Nanobody design against a Planctomycetota nucleotidyltransferase domain

A leucine on a helix of the target is the most distinctive residue of this site, surrounded in the starting model by side chains from both the nanobody's framework and its CDR3. The target is a nucleotidyltransferase domain-containing protein from a Planctomycetota bacterium, and the sequence used may cover just one domain. All structures and outcomes here come from prediction, and none is a laboratory measurement.

Target sequence: MKTRNANLSSRTPDSCVVELREMLQEVLGDDFVRLYHYGSRVEGGADPESDYDVLCVTRRPLSRRQKDEIMDRRMDIELSHAVLFDLHFRHGGQTNSASLLYSPFMDHVISEGIVV

Starting nanobody (VHH): QVQLQESGGGLVQAGGSLRLSCAGSGRTSSLALMAWFRQAPGKEREFVSSIHLIDGETVYRDSVKGRFTIARDNAANAVYLQMNSLKPEDTAVYYCAAIDKAEKKVYWGQGTQVTVSS

Here is the predicted structure of the unmutated complex.
Amino acid sequence: MKTRNANLSSRTPDSCVVELREMLQEVLGDDFVRLYHYGSRVEGGADPESDYDVLCVTRRPLSRRQKDEIMDRRMDIELSHAVLFDLHFRHGGQTNSASLLYSPFMDHVISEGIVV
Amino acid sequence: QVQLQESGGGLVQAGGSLRLSCAGSGRTSSLALMAWFRQAPGKEREFVSSIHLIDGETVYRDSVKGRFTIARDNAANAVYLQMNSLKPEDTAVYYCAAIDKAEKKVYWGQGTQVTVSS
């Protein structure tokens, strides 16, 4: 385990984010790769009312059916906890080297976020 | 606390239009999001559209994009759902909901029936 991964694995994400990851795993099955939680609630400076910034990495783009199902089920979680997610998706589309289409945004999420 | 009241439902022929309204009363200043849901007989409730009350961002279910428009009336504490090109599949009870992140509360209206005849 790399030092960075060990630091991420020592954090306990909020229950609403864990529920979101579990729902994404169920809907996406083998297409689910990882859920990152980032932004002010992780990095500091959050208002108590800040949205939950989350990024889901998938192997393939979402199908129309998956988008609709995720929309319904994420809203159920948001309503149940009275929170809002700012949920983004990124897919690799290819093997490992092609999935490394980095941007400043993705670099930030990987380096400063936690794996849920 | 917040009360939500839907109005504007009714019977309309396929291809027609309806405008739903959700009026909020009470302590509405801390609401973060207002949303429309619908539930047809024998089906699970489903998300239709939402509007974030701070930045104005709107979200739509794919099956209603281009036909439905959600908007906020700044002069009234209300949210509208303009529904055009209605189809029988849009028949449902439509519910308004709001999330108050500060109070950790969710509010629901009582629903308004929309019936689209073929």

Numbering runs sequentially along each chain and follows no antibody scheme. The leucine is target L79, and it meets binder F37, I99, V106 and W108. Along the same helix, binder F47 covers target M71 and M75, and binder R61 forms a salt bridge with target D72. CDR3 reaches toward target loop residues E49 and A82, while L33 of CDR1 rests on target L84, in a strand. Each round mutates the best design so far and is compared with it.

Round 1 makes L33I/I99Q/V106Y, which is predicted to be severely damaging. Binder L33 had lain against target L84, I99 against E78, L79 and A82, and V106 against L79 and A82. The variant has no reliable placement on the target. A polar amide and a bulky ring may fit poorly where compact hydrocarbons sat, but no one mutation can be blamed.

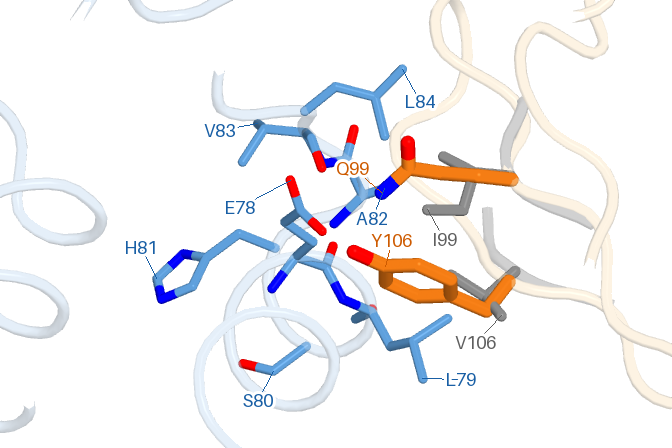
I99Q and V106Y near target E78, L79, A82 and L84, with the variant laid onto the earlier pose, old side chains in gray, new ones in orange and target residues in blue. In every panel, a dashed line is a polar contact in that particular model; some don't hold up in repeat predictions, and the text doesn't count them.

Round 2, I99H/A102N/V106I, is predicted to weaken binding greatly. It alters the same two binder residues over target L79, along with A102, which touched target E49. Again the model cannot settle on a binding mode. Histidine is flatter and more polar than isoleucine, which could spoil the fit at 99, though its effect is mixed with the other two.

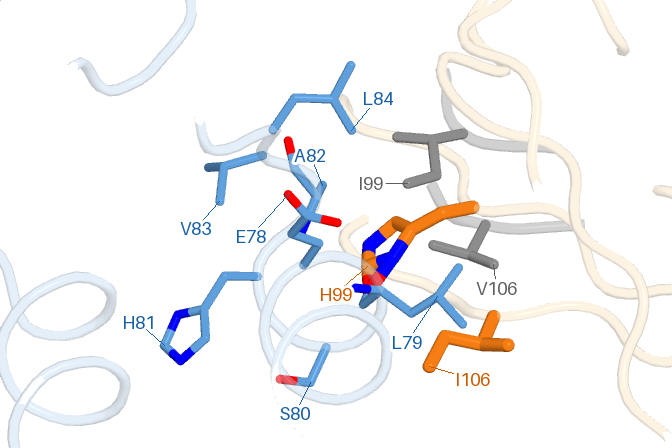
I99H and V106I beside target residues E78 to L84.

In round 3, K101A is predicted to strengthen binding. The CDR3 lysine had a salt bridge with target D51, a hydrogen bond to the backbone of E49, and contact with E49 and L84. Alanine keeps only the E49 contact. Elsewhere, binder I99 reaches target L84, and binder K104 meets A82 while coming near the like-charged target R41. Perhaps the lysine's polar bonds do not repay the cost of confining a long, charged side chain, and the loop settles better without it. K101A is carried forward.

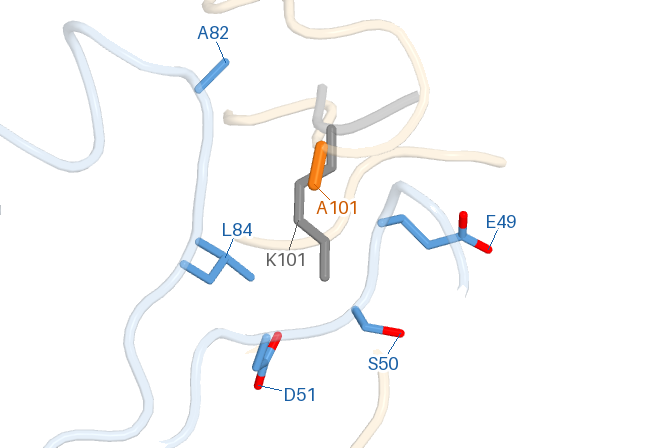
K101A with target E49, S50, D51, A82 and L84.

A102R, in round 4, is predicted to be tolerated, with about the same result as the best design so far. Both residues touch target E49, and the arginine forms no salt bridge with it here. This CDR3 position seems to have room for a long side chain without profiting from it. The mutation is not kept.

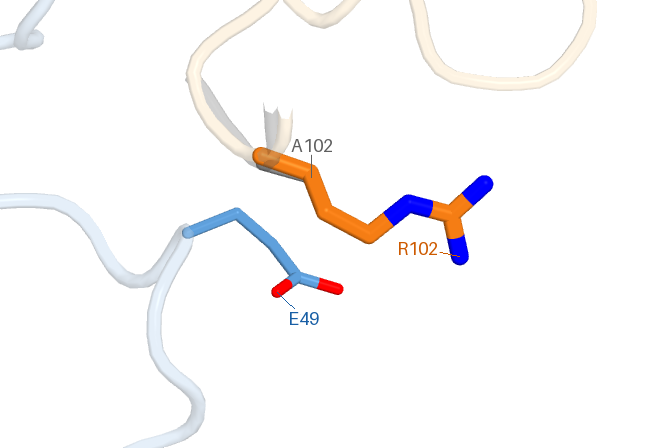
A102R next to target E49.

Round 5 brings A101L, and it is predicted to weaken binding. Leucine extends the alanine's contact with target E49 to V83 and L84, and binder R61 gains contact with target D68. However, binder I99 loses both E78 and L84. The larger side chain may be filling its own niche at a neighbor's expense, so A101 stays.

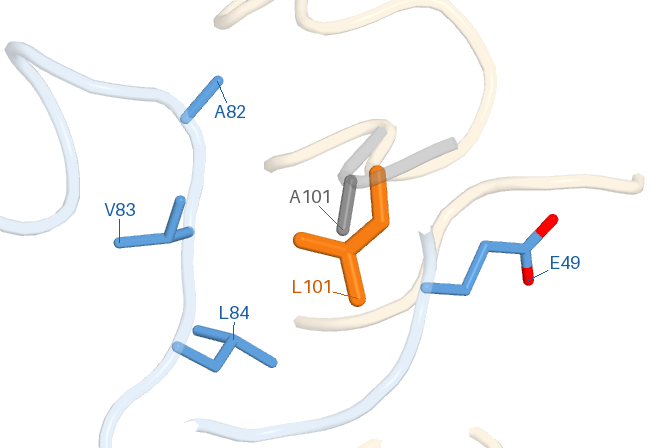
A101L among target E49, A82, V83 and L84.

Round 6 tests A101G, predicted to be highly damaging. Where alanine sat against target E49, glycine only grazes P48, E49 and A82, and a new contact between binder R61 and target D68 does not make up for it. Removing the methyl group probably costs both surface contact and some stiffness in CDR3.

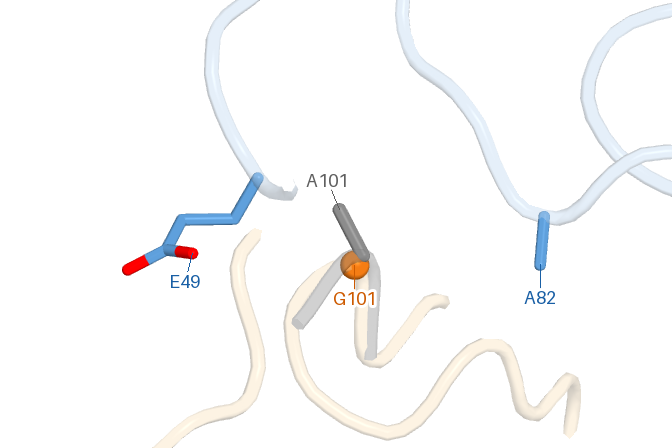
A101G with target E49 and A82.

For round 7 the mutations are I99M/A101F/K105W, and together they are predicted to weaken binding sharply. Binder I99 had covered target E78, L79, A82 and L84, A101 had met E49, and K105 had only skimmed A82. No dependable complex emerges. Two large rings and a flexible methionine may crowd or reshape CDR3, but their effects cannot be separated.

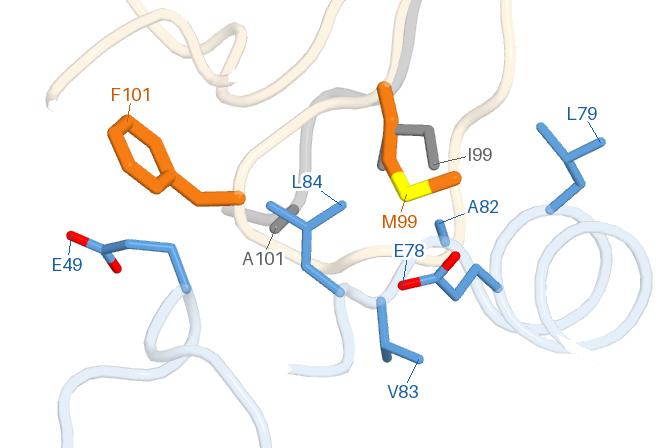
I99M and A101F near target E49, L79, A82 and L84, with the variant laid onto the earlier pose.

Round 8 combines A32V/L33Q/A102G and is predicted to be very damaging. In CDR1, A32 had been at the fringe of target L84 and L33 directly against it, while A102 of CDR3 touched target E49. The variant's position on the target is uncertain. Glutamine is a poor chemical partner for leucine, although the added bulk at 32 or the flexibility at 102 could matter as much.

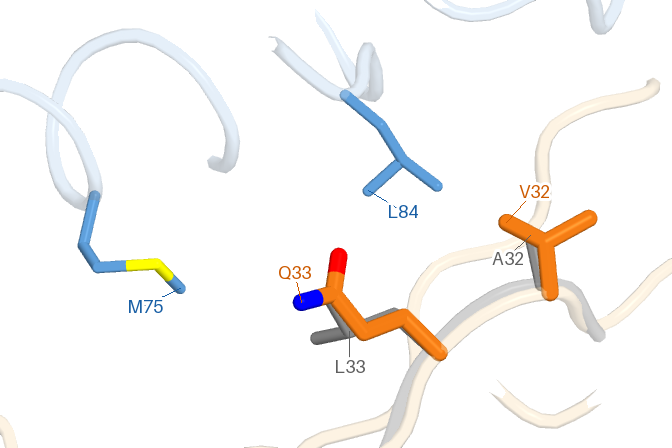
L33Q and A32V near target M75 and L84, with the variant laid onto the earlier pose.

In round 9, K105E is predicted to leave binding essentially unchanged. Lysine and glutamate alike make only glancing contact with target A82. Indifference to a charge reversal suggests that this CDR3 side chain faces mostly solvent. K105 is retained.

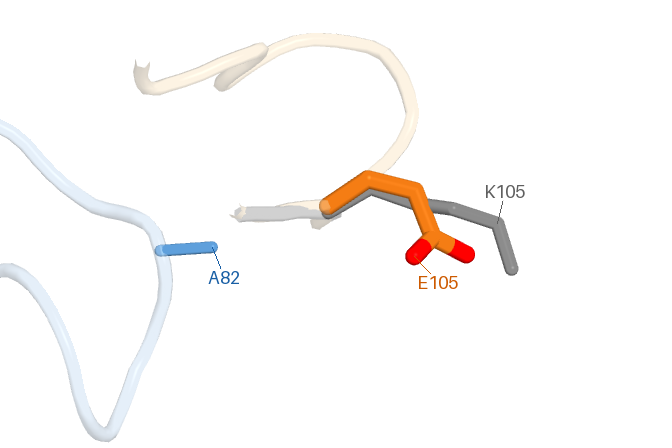
K105E beside target A82.

Round 10 turns to CDR2 with H52I, which is predicted to weaken binding substantially. The histidine had a hydrogen bond to target D51. Isoleucine cannot make that bond and only brushes L84, though binder R61 picks up target D68. A hydrocarbon side chain appears ill suited to a spot beside an aspartate.

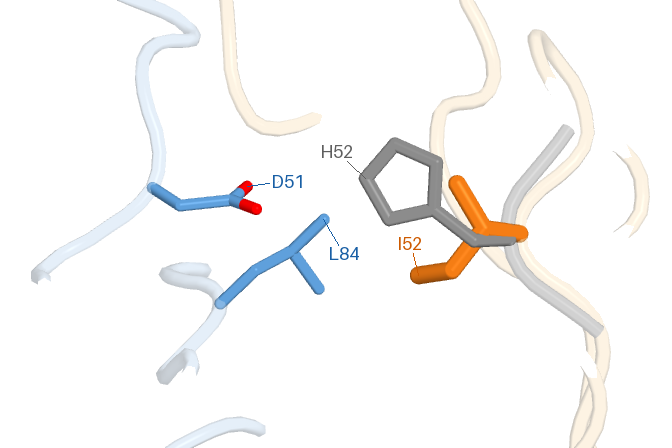
H52I with target D51 and L84.

V106T, the mutation in round 11, is predicted to be tolerated. Threonine has nearly the shape of valine and keeps its contacts with target L79 and A82. Binder V59 loses target M71 and binder K104 loses A82, with little net effect. The position evidently accepts a hydroxyl group, but with no clear gain the mutation is dropped.

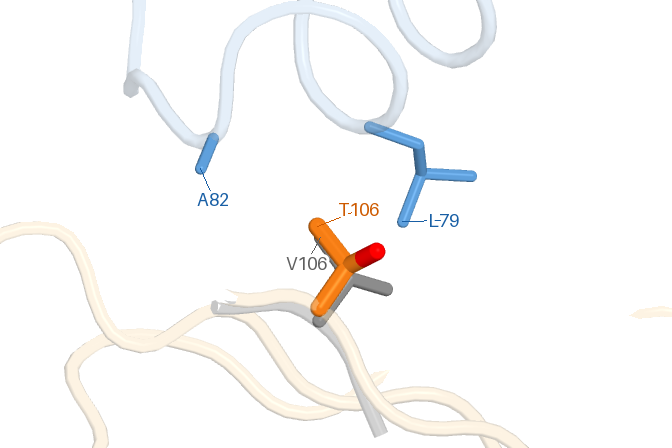
V106T against target L79 and A82.

Round 12 makes H52N/I54G/A102R, a combination predicted to be about neutral. Binder N52 lacks the histidine's hydrogen bond and lies at the edge of target D51 and L84. Position 54 has no consistent target contact with either residue. Binder R102 now forms a salt bridge with target E49, and R61 touches D68. Asparagine may suit the aspartate's surroundings better than isoleucine does, or the other mutations may offset a loss at 52. None of the three is kept.

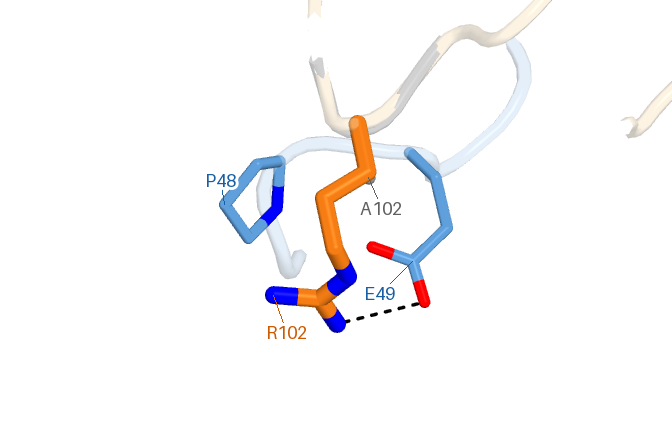
A102R with target P48 and E49.

In round 13, L33Y/D100E/K104D is predicted to do heavy damage. Binder L33 had rested on target L84, D100 had grazed A82, and K104 had touched A82 near target R41. Replacing that lysine with an acid might look helpful beside an arginine, yet the model finds no convincing arrangement. The tyrosine may be too large, or extra negative charge may be unwelcome on this acidic surface.

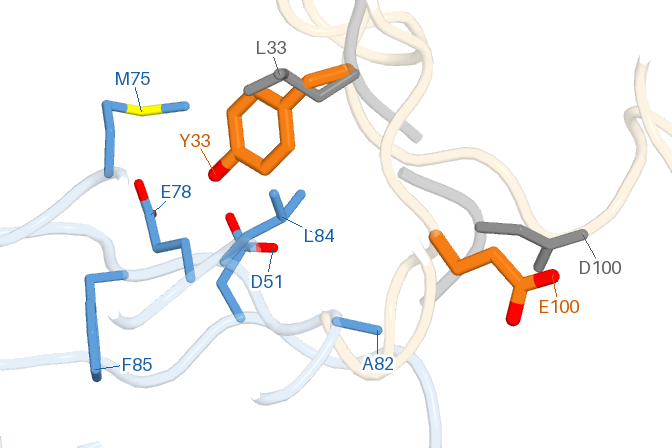
L33Y and D100E near target D51, M75, A82 and L84, with the variant laid onto the earlier pose.

Round 14, H52A, is predicted to weaken binding by a wide margin. The hydrogen bond to target D51 disappears, and alanine makes no lasting contact in its place. Binder K104 is no longer close to target R41, but that relief does not rescue the design. Both nonpolar replacements at 52 fare badly on their own, which points to a preference for a polar side chain.

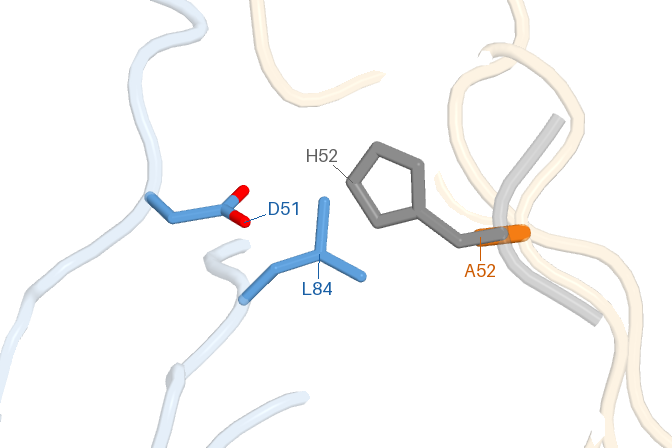
H52A with target D51 and L84.

Round 15 introduces I99S, predicted to be severely damaging. The isoleucine had spanned target E78, L79, A82 and L84, and with serine the model no longer places the nanobody with any certainty. This single mutation isolates position 99. A small polar residue probably leaves the hydrophobic patch uncovered, and changes here may also have contributed in rounds 1, 2 and 7.

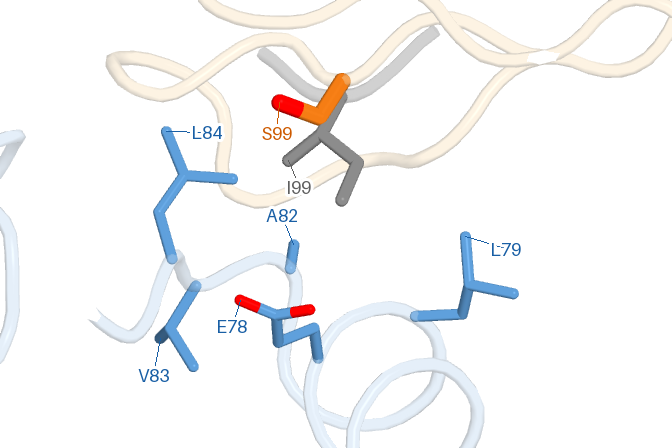
I99S near target E78, L79, A82, V83 and L84, with the variant laid onto the earlier pose.

Round 16 joins A101L/A102R/V106S, and the set is predicted to be advantageous. Binder L101 adds target V83 and L84 to its E49 contact, and R102 touches E49 without a salt bridge. S106 gives up the valine's contact with A82, but stays against L79 and hydrogen bonds to its backbone. Binder A97 also reaches L79, and R61 meets D68. The contacts of binder V59 with target M71, I99 with L84 and K104 with A82 are lost.

Alone, A101L was predicted to be damaging and A102R neutral. Here I99 keeps target E78, which it lost in round 5, so the smaller serine may let CDR3 seat in a way that accommodates the leucine. V106S is never tested alone, however, and the credit belongs to the combination. All three are carried forward.

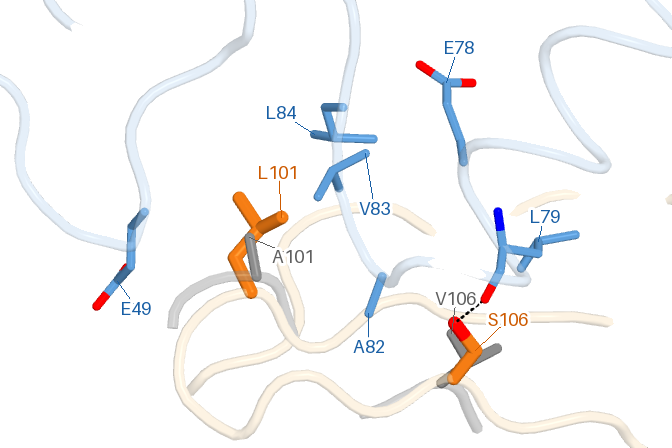
A101L and V106S among target E49, E78, L79, A82, V83 and L84.

In round 17, S30G is predicted to weaken binding markedly. Neither serine nor glycine at this CDR1 position holds a contact with the target, so the contacts do not explain the result. A looser loop leading into L33 is one possibility. S30 stays.

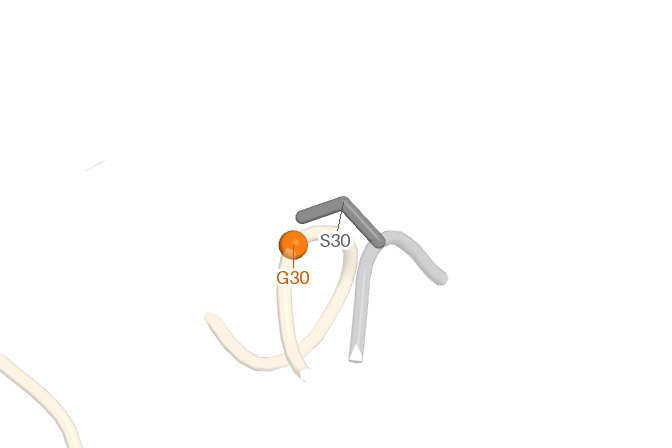
S30G, with no target residue close enough to be drawn.

Round 18 applies K105E to the updated design, where it is predicted to make little difference. As in round 9, either side chain only skims target A82, so its charge seems unimportant. The mutation is not kept.

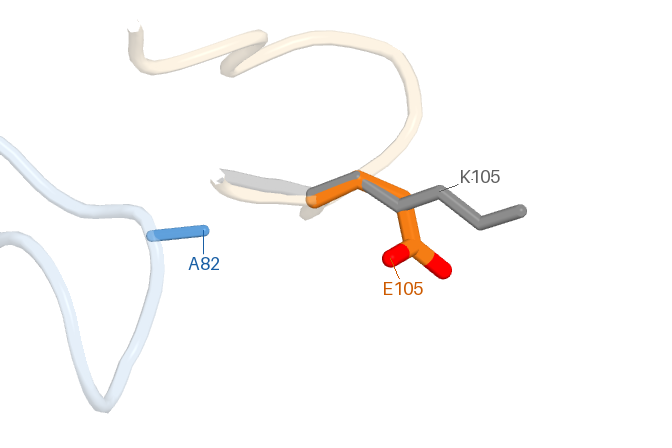
K105E next to target A82.

The best design overall comes from round 16 and differs from the start by K101L/A102R/V106S. It is predicted to bind far better than the starting nanobody, and its interface is modelled with confidence.

Final sequence: QVQLQESGGGLVQAGGSLRLSCAGSGRTSSLALMAWFRQAPGKEREFVSSIHLIDGETVYRDSVKGRFTIARDNAANAVYLQMNSLKPEDTAVYYCAAIDLREKKSYWGQGTQVTVSS

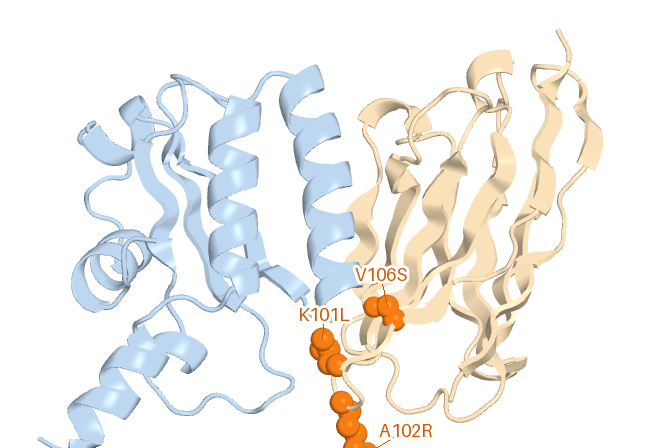
The whole final complex, with the target in pale blue, the binder in pale orange and the side chains that differ from the start as orange spheres.

For this target, the predictions favor hydrophobic cover over M71, M75 and L79. Binder F37, F47 and W108 supply it from the framework, joined by A97 and I99 from CDR3. Binder R45, R61 and D62 add salt bridges to target D76, D72 and K67, respectively. These framework residues are never mutated, so their importance is inferred from contacts alone. Binder L33 covers target L84, and every variant that changes it fares badly, though always alongside other mutations.

In the loops, the predictions favor isoleucine at binder position 99, histidine or possibly another polar residue at 52, and serine at 30. Position 101 does best with alanine, or with leucine when R102 and S106 accompany it. Position 106 suits a small side chain, including one whose hydroxyl can reach the backbone of target L79, while 102 accepts arginine and 105 either charge. The changes to avoid are a small polar residue at 99, nonpolar replacements at 52, and glycine at 30 or 101.